Changing the side chains of a minibinder against a DUF2795 protein

The target is a DUF2795 domain-containing protein from Saccharothrix.

Target sequence: MPEPTVRDHLRDCLAEVAFPASRNTLLDAAIGHGDPTAVQALREIPKRDYADLSAVFAAVSAEDPGA

Starting binder sequence: SSELYRAFFDAYRFAVDRGMSADDAKRAFGKSYGEMLALIENRDDSDDDDDRWIFRRIVERLKRDLKENGLDDGDLFDFFDREFDDLERKLFR

This is the structural model for those sequences.
Amino acid sequence: MPEPTVRDHLRDCLAEVAFPASRNTLLDAAIGHGDPTAVQALREIPKRDYADLSAVFAAVSAEDPGA
Amino acid sequence: SSELYRAFFDAYRFAVDRGMSADDAKRAFGKSYGEMLALIENRDDSDDDDDRWIFRRIVERLKRDLKENGLDDGDLFDFFDREFDDLERKLFR
């Protein structure tokens, strides 16, 4: 199975984020949740605005496609 | 790093001395220490300003966690501000 735990972490941390959102807004939400897994994943995606959660997932998967 | 551990240990001891239970303090400080350690260990030299911003957000989260555990102490937060500002200057240029 793919690694749903990273996506689960992101979904939980970003559930109340208003999109579109910058990477730093996403990071701040994950830091507010105290979720190192989400913070680590979001540090690695490009510094741009993301239209929705699916765009975030795509960017995270592109940084770690072997997972 | 040893400086990160020392700063968090000193802050932890100060919080316990101000009345936070050791278990609550371990949980709150351990969470934030783990985040800081991951930040430093995954550091990219080209992103020092980005990592500095993340560092500051983690410190603010730690303060909120302490308030949520009933420890809203101005002297403690003044100590945190001094210790973590000093640590920030040593870690990021």

All structures here are computed, and each change in binding is a prediction drawn from the modelled interface, with nothing measured.

The first step swaps L39->Q in the binder's second helix and D50->Y and R57->N in its third, and the variant ranks lower. Neither it nor the starting design docks convincingly in the model, so contacts cannot explain the drop. The starting design remains the parent.

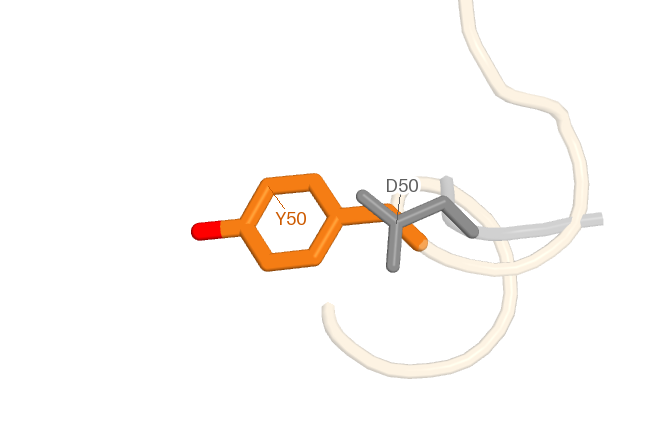
D50->Y, with the old binder overlaid on the new pose and no target residue near enough to draw; close-ups show the old side chain gray, the new one orange and target residues blue. Dashes in these pictures mark polar contacts in a single prediction; the text follows the consensus of the predictions, so the two can differ.

With E35->Y in the second helix and R61->P in the third, predicted affinity decreases. The placement is still uncertain. Proline tends to disrupt a helix, which may contribute, but the swaps are not separated, and both are dropped.

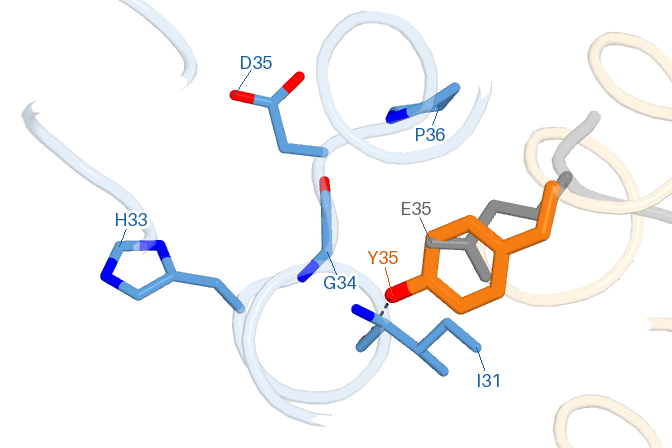
E35->Y beside target residues I31, H33, G34, D35 and P36.

S1->D at the amino terminus and F14->Y in the first helix are together predicted to be neutral. The added charge and hydroxyl leave the binder without a defined place on the target, and the parent stays.

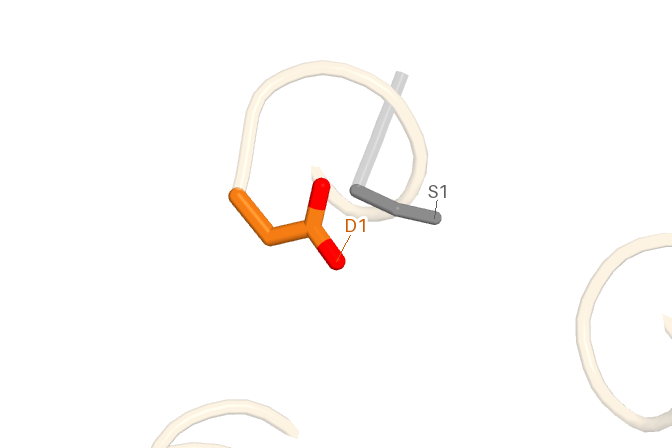
S1->D, with no target residue near enough to draw.

The pair R43->Q and D44->N, in the binder's second helix, ranks about level with the parent. Neighbouring opposite charges become neutral amides, no reliable complex emerges, and neither swap is kept.

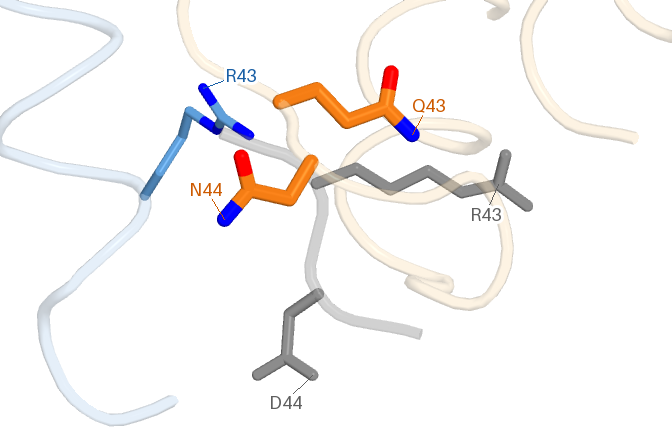
The binder swaps R43->Q and D44->N near the target's R43.

The next step makes R61->K alone, and the variant is expected to be a stronger binder. A credible complex now appears, with K61 resting against target I31 and G32 near the end of a target helix. The charge is unchanged, so the slimmer tip of lysine may fit more easily, though there is no dependable earlier pose to compare. This variant becomes the parent.

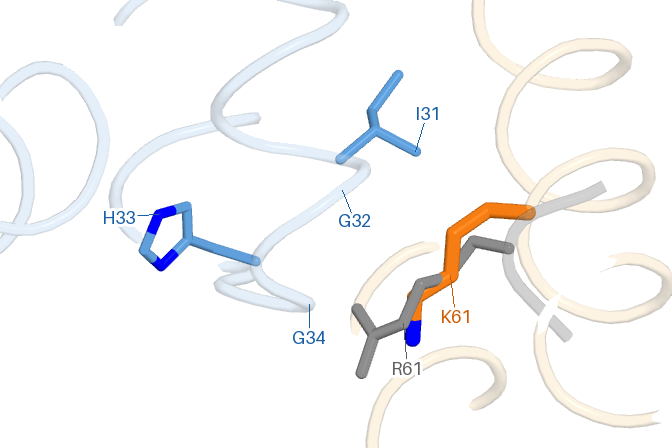
R61->K beside target residues I31, G32, H33 and G34.

E35->D leaves predicted affinity essentially unchanged. The binder's glutamate hydrogen-bonds to the backbone of target G34 and D35 and lies against G34, P36 and V39. The shorter aspartate gives up the bond to G34 and the touch on V39, which suggests that these count for little. The swap is not kept.

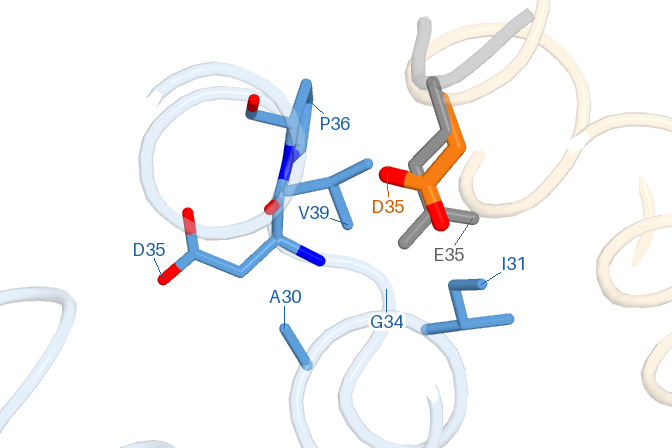
E35->D beside target residues A30, I31, G34, D35, P36 and V39.

K31->R and L39->G, both in the second helix, come out even in the prediction. The binder's lysine sits against target G34, whereas arginine only grazes H33, G34 and P36. Glycine trades the leucine's packing on target R43 for a backbone hydrogen bond to it, while binder N42 loses such a bond. The changes may offset each other, and the parent stands.

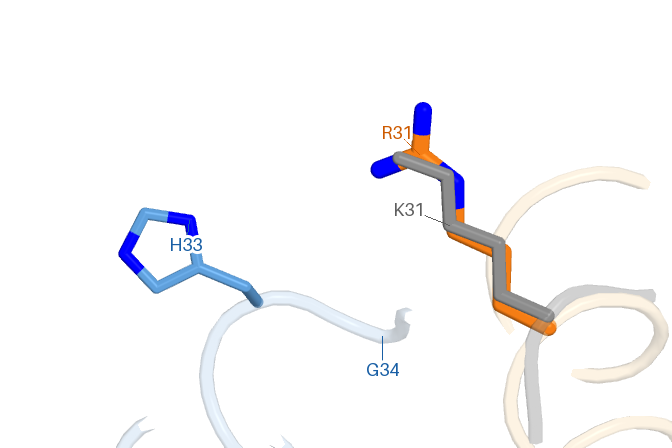
K31->R beside target residues H33 and G34.

With D51->M and R57->G in the third helix, predicted affinity decreases sharply. In the parent, binder D51 forms a salt bridge with target R43, and binder R57 forms another with target D28 while leaning on I31. Neither replacement can pair with a charge, and glycine also favors helix less. The variant no longer docks reliably and is discarded.

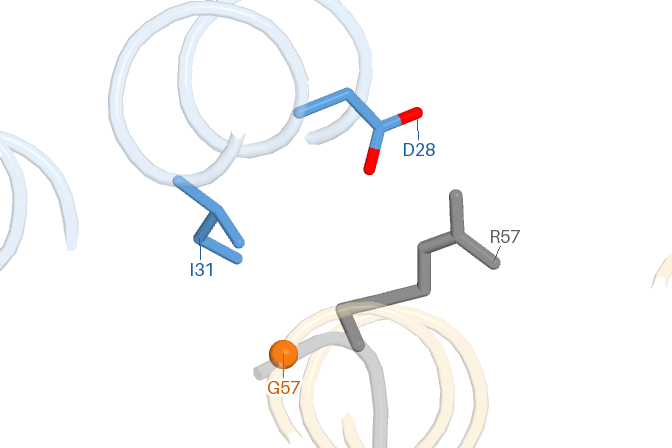
R57->G beside target residues D28 and I31.

E35->Y, this time with D47->Q in the loop before the third helix, is predicted to be strongly deleterious. The parent's E35 fits against the target's G34 to P36 stretch, and its D47 pairs with target K47. The variant has no dependable placement. A ring too large for the site, the lost charge pair or both could be responsible, and neither swap is kept.

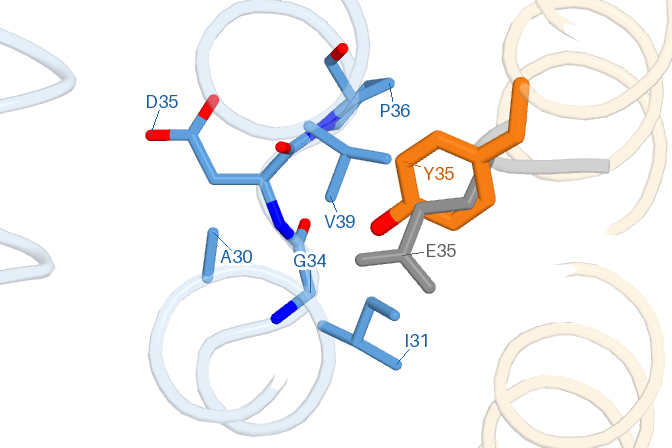
E35->Y beside target residues A30, I31, G34, D35, P36 and V39.

D50->E and K61->S together come out ahead in the prediction. Binder D50 pairs with target R23 and touches K47; the longer glutamate leaves K47 and bridges R23 and R43. Serine only brushes target I31 and G32, so the lysine's packing there seems dispensable. In the second helix, binder K31 gains a hydrogen bond to the backbone of target G32 and A38 meets P36, while E35 loosens its hold on the target. The added salt bridge is a plausible cause, though it is not isolated. Both swaps enter the parent.

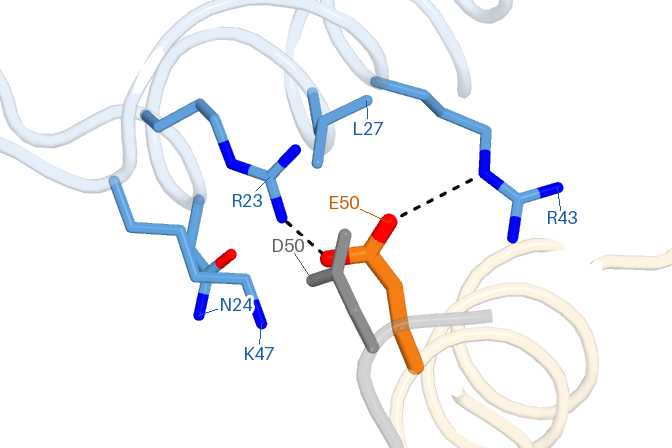
D50->E beside target residues R23, N24, L27, R43 and K47.

The variant carrying E50->R and R57->S is expected to be a much weaker binder. The first swap puts a positive charge where glutamate paired with target R23 and R43. The second removes the partner of target D28 and a contact with I31. Either could explain why the model can no longer place the binder with confidence, and both are rejected.

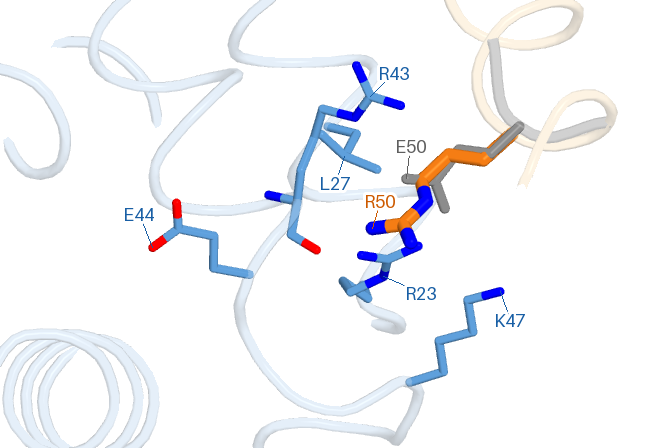
E50->R, overlaid on the parent's pose, beside target residues R23, L27, R43, E44 and K47.

E35->L, A38->S and D51->N are jointly predicted to be beneficial. By now the binder's E35 merely lies against target I31 and G34, and leucine extends that contact to D35 and P36. A nonpolar side chain probably suits this patch better than a carboxylate with no partner. S38 has only slight contact with target P36 and Q40, and N51 holds target R43 by a hydrogen bond in place of the salt bridge. Binder K31 also reaches target H33 and E50 settles against target R43, while I58 eases off I31. All three swaps are carried forward.

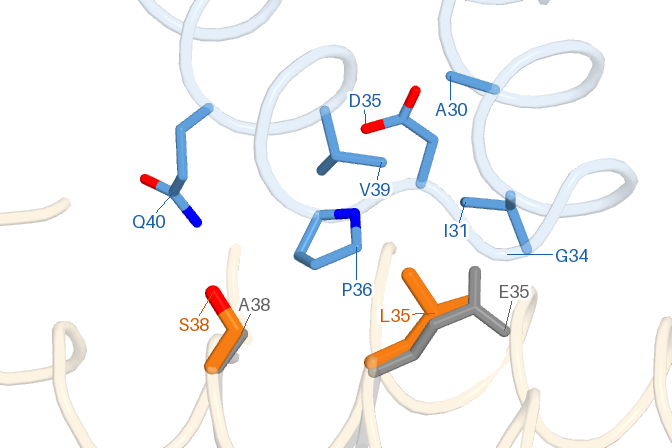
E35->L and A38->S beside target residues A30, I31, G34, D35, P36, V39 and Q40.

After L35->F and S61->T, the design ranks far lower. Phenylalanine reaches target V39 but leaves D35, and threonine presses on target G32. Although binder I54 gains contact with target I31, binder K31 loses its hydrogen bond to G32 and its packing on H33 and G34. The larger side chains may push the binder off this loop, and the parent is retained.

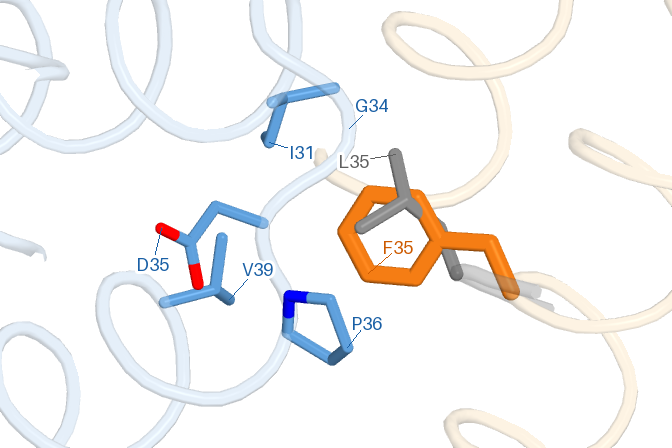
L35->F beside target residues I31, G34, D35, P36 and V39.

L35->A on its own lowers predicted affinity. Alanine just skims target P36, where leucine covers I31, G34, D35 and P36, and a new contact between binder I54 and target I31 does not compensate. This single swap supports the idea that leucine's bulk is useful here, and L35 stays.

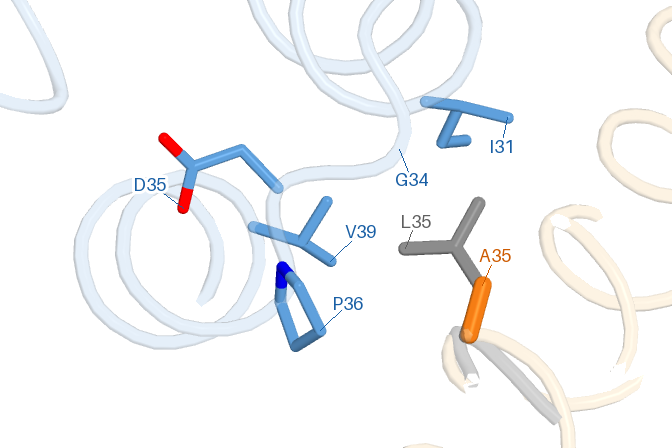
L35->A beside target residues I31, G34, D35, P36 and V39.

R57->Y, also made alone, comes out far behind in the prediction. Tyrosine lies against target D28 and I31 but cannot replace the arginine's salt bridge to D28. Binder R64 takes up that pairing, yet the design does not recover. The position of the positive charge appears to matter, and R57 is retained.

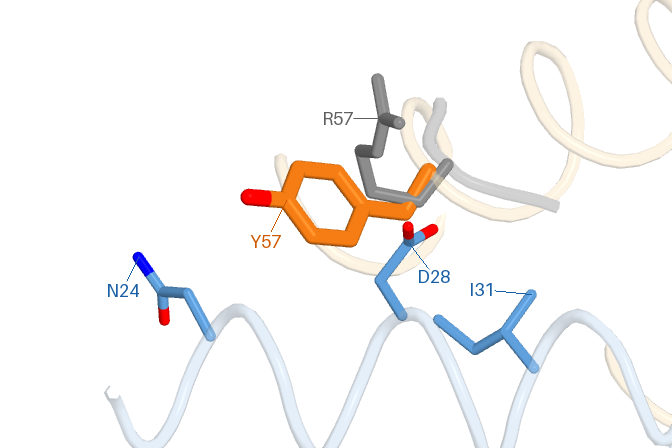
R57->Y beside target residues N24, D28 and I31.

S46->N in the loop and I58->G in the third helix make no clear difference to the ranking. Asparagine sits closer to target R43 than serine does, and position 58 is only marginally in touch with target I31 either way. Binder I54 picks up I31, and L35 shifts from target D35 toward V39. These small exchanges may balance, and the parent is unchanged.

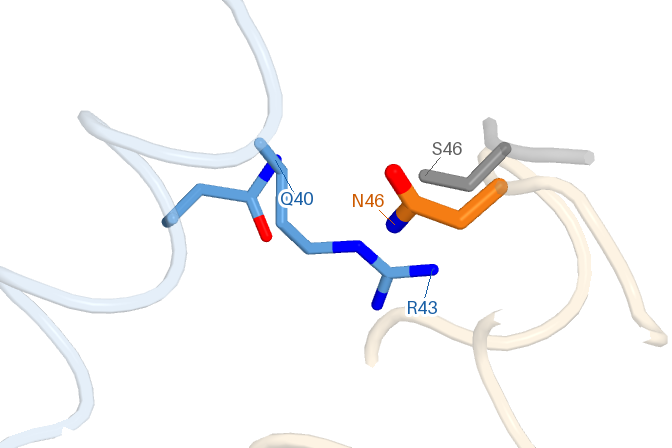
S46->N beside target residues Q40 and R43.

The combination S38->N, I54->Y and S61->Q is expected to bind more weakly. Each new side chain touches more of the target: N38 rests on P36, Y54 adds I31 and V39 to its contact with R43, and Q61 meets I31 and G32. Existing contacts suffer, however, as binder K31, L35 and E50 lose their packing on target H33, D35 and R43, respectively. Added bulk may disturb the fit, and none of the swaps is kept.

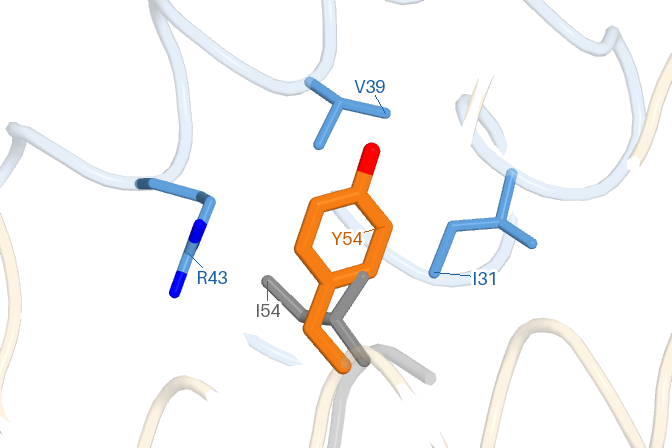
I54->Y beside target residues I31, V39 and R43.

K31->R, N42->L and E50->M together rank below the parent. Arginine keeps contact with target G34 but loses H33 and the hydrogen bond to G32. Leucine lies on target Q40 much as asparagine does, and binder I58 regains target I31. Methionine only grazes target R23, L27 and R43, with no salt bridges. Since K31->R was part of a neutral step earlier, the lost charge at 50 is the likelier cause, although the lysine now has more contacts to lose. The swaps are set aside.

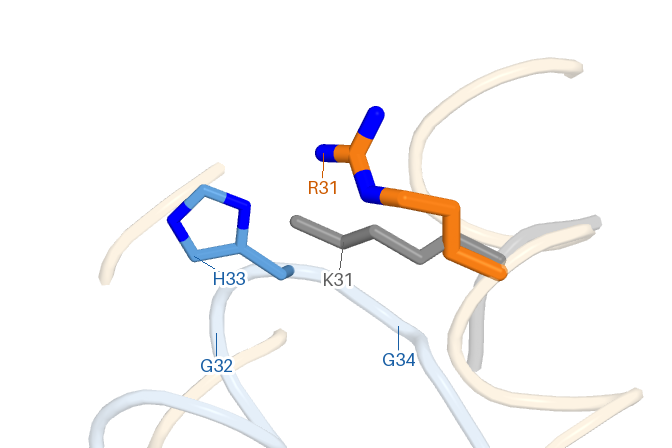
K31->R beside target residues G32, H33 and G34.

With D48->A and L66->I in the third helix, predicted affinity increases. Neither position has a consistent contact with the target before or after, and the one gain is that binder I58 packs against target I31. The swaps may subtly adjust the helix, but the contacts do not show how. Both are kept.

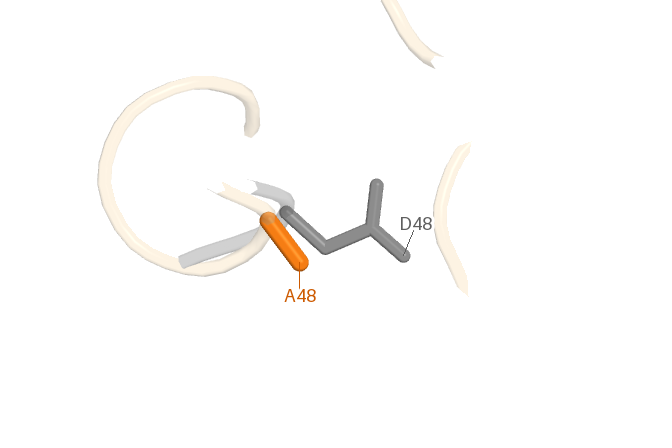
D48->A, with no target residue near enough to draw.

This last variant is the best overall. It has a confidently modelled interface and is predicted to bind far more strongly than the start, from which it differs by E35->L, A38->S, D48->A, D50->E, D51->N, R61->S and L66->I.

Final binder sequence: SSELYRAFFDAYRFAVDRGMSADDAKRAFGKSYGLMLSLIENRDDSDADENRWIFRRIVESLKRDIKENGLDDGDLFDFFDREFDDLERKLFR

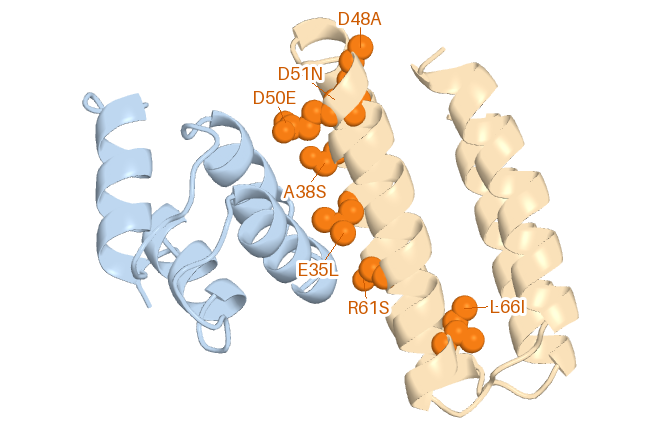
The final complex, with the target pale blue, the binder pale orange and side chains that differ from the start as orange spheres.

The predictions favor a binder whose third helix matches the target's charges. Arginine at 57, facing target D28, has the clearest support, since every variant replacing it ranks lower. Glutamate at 50 suits target R23 and R43, while a neutral hydrogen-bonding asparagine suffices at 51. Around these, binder W53 lies on target N24 and L27, I54 on R43 and I58 on I31, though W53 is never varied.

On the second helix, the predictions favor a mid-sized nonpolar side chain at 35, with leucine covering target I31 and the G34 to P36 stretch, and a lysine at 31 that reaches the backbone of target G32. Alanine at 35 appears too small, and aromatic rings there occur only in lower-ranked variants. A small serine is enough at 61. The changes to avoid are removing the charge at 57, removing or reversing it at 50, and adding bulk that gains new contacts at the expense of those along the target's G32 to P36 segment.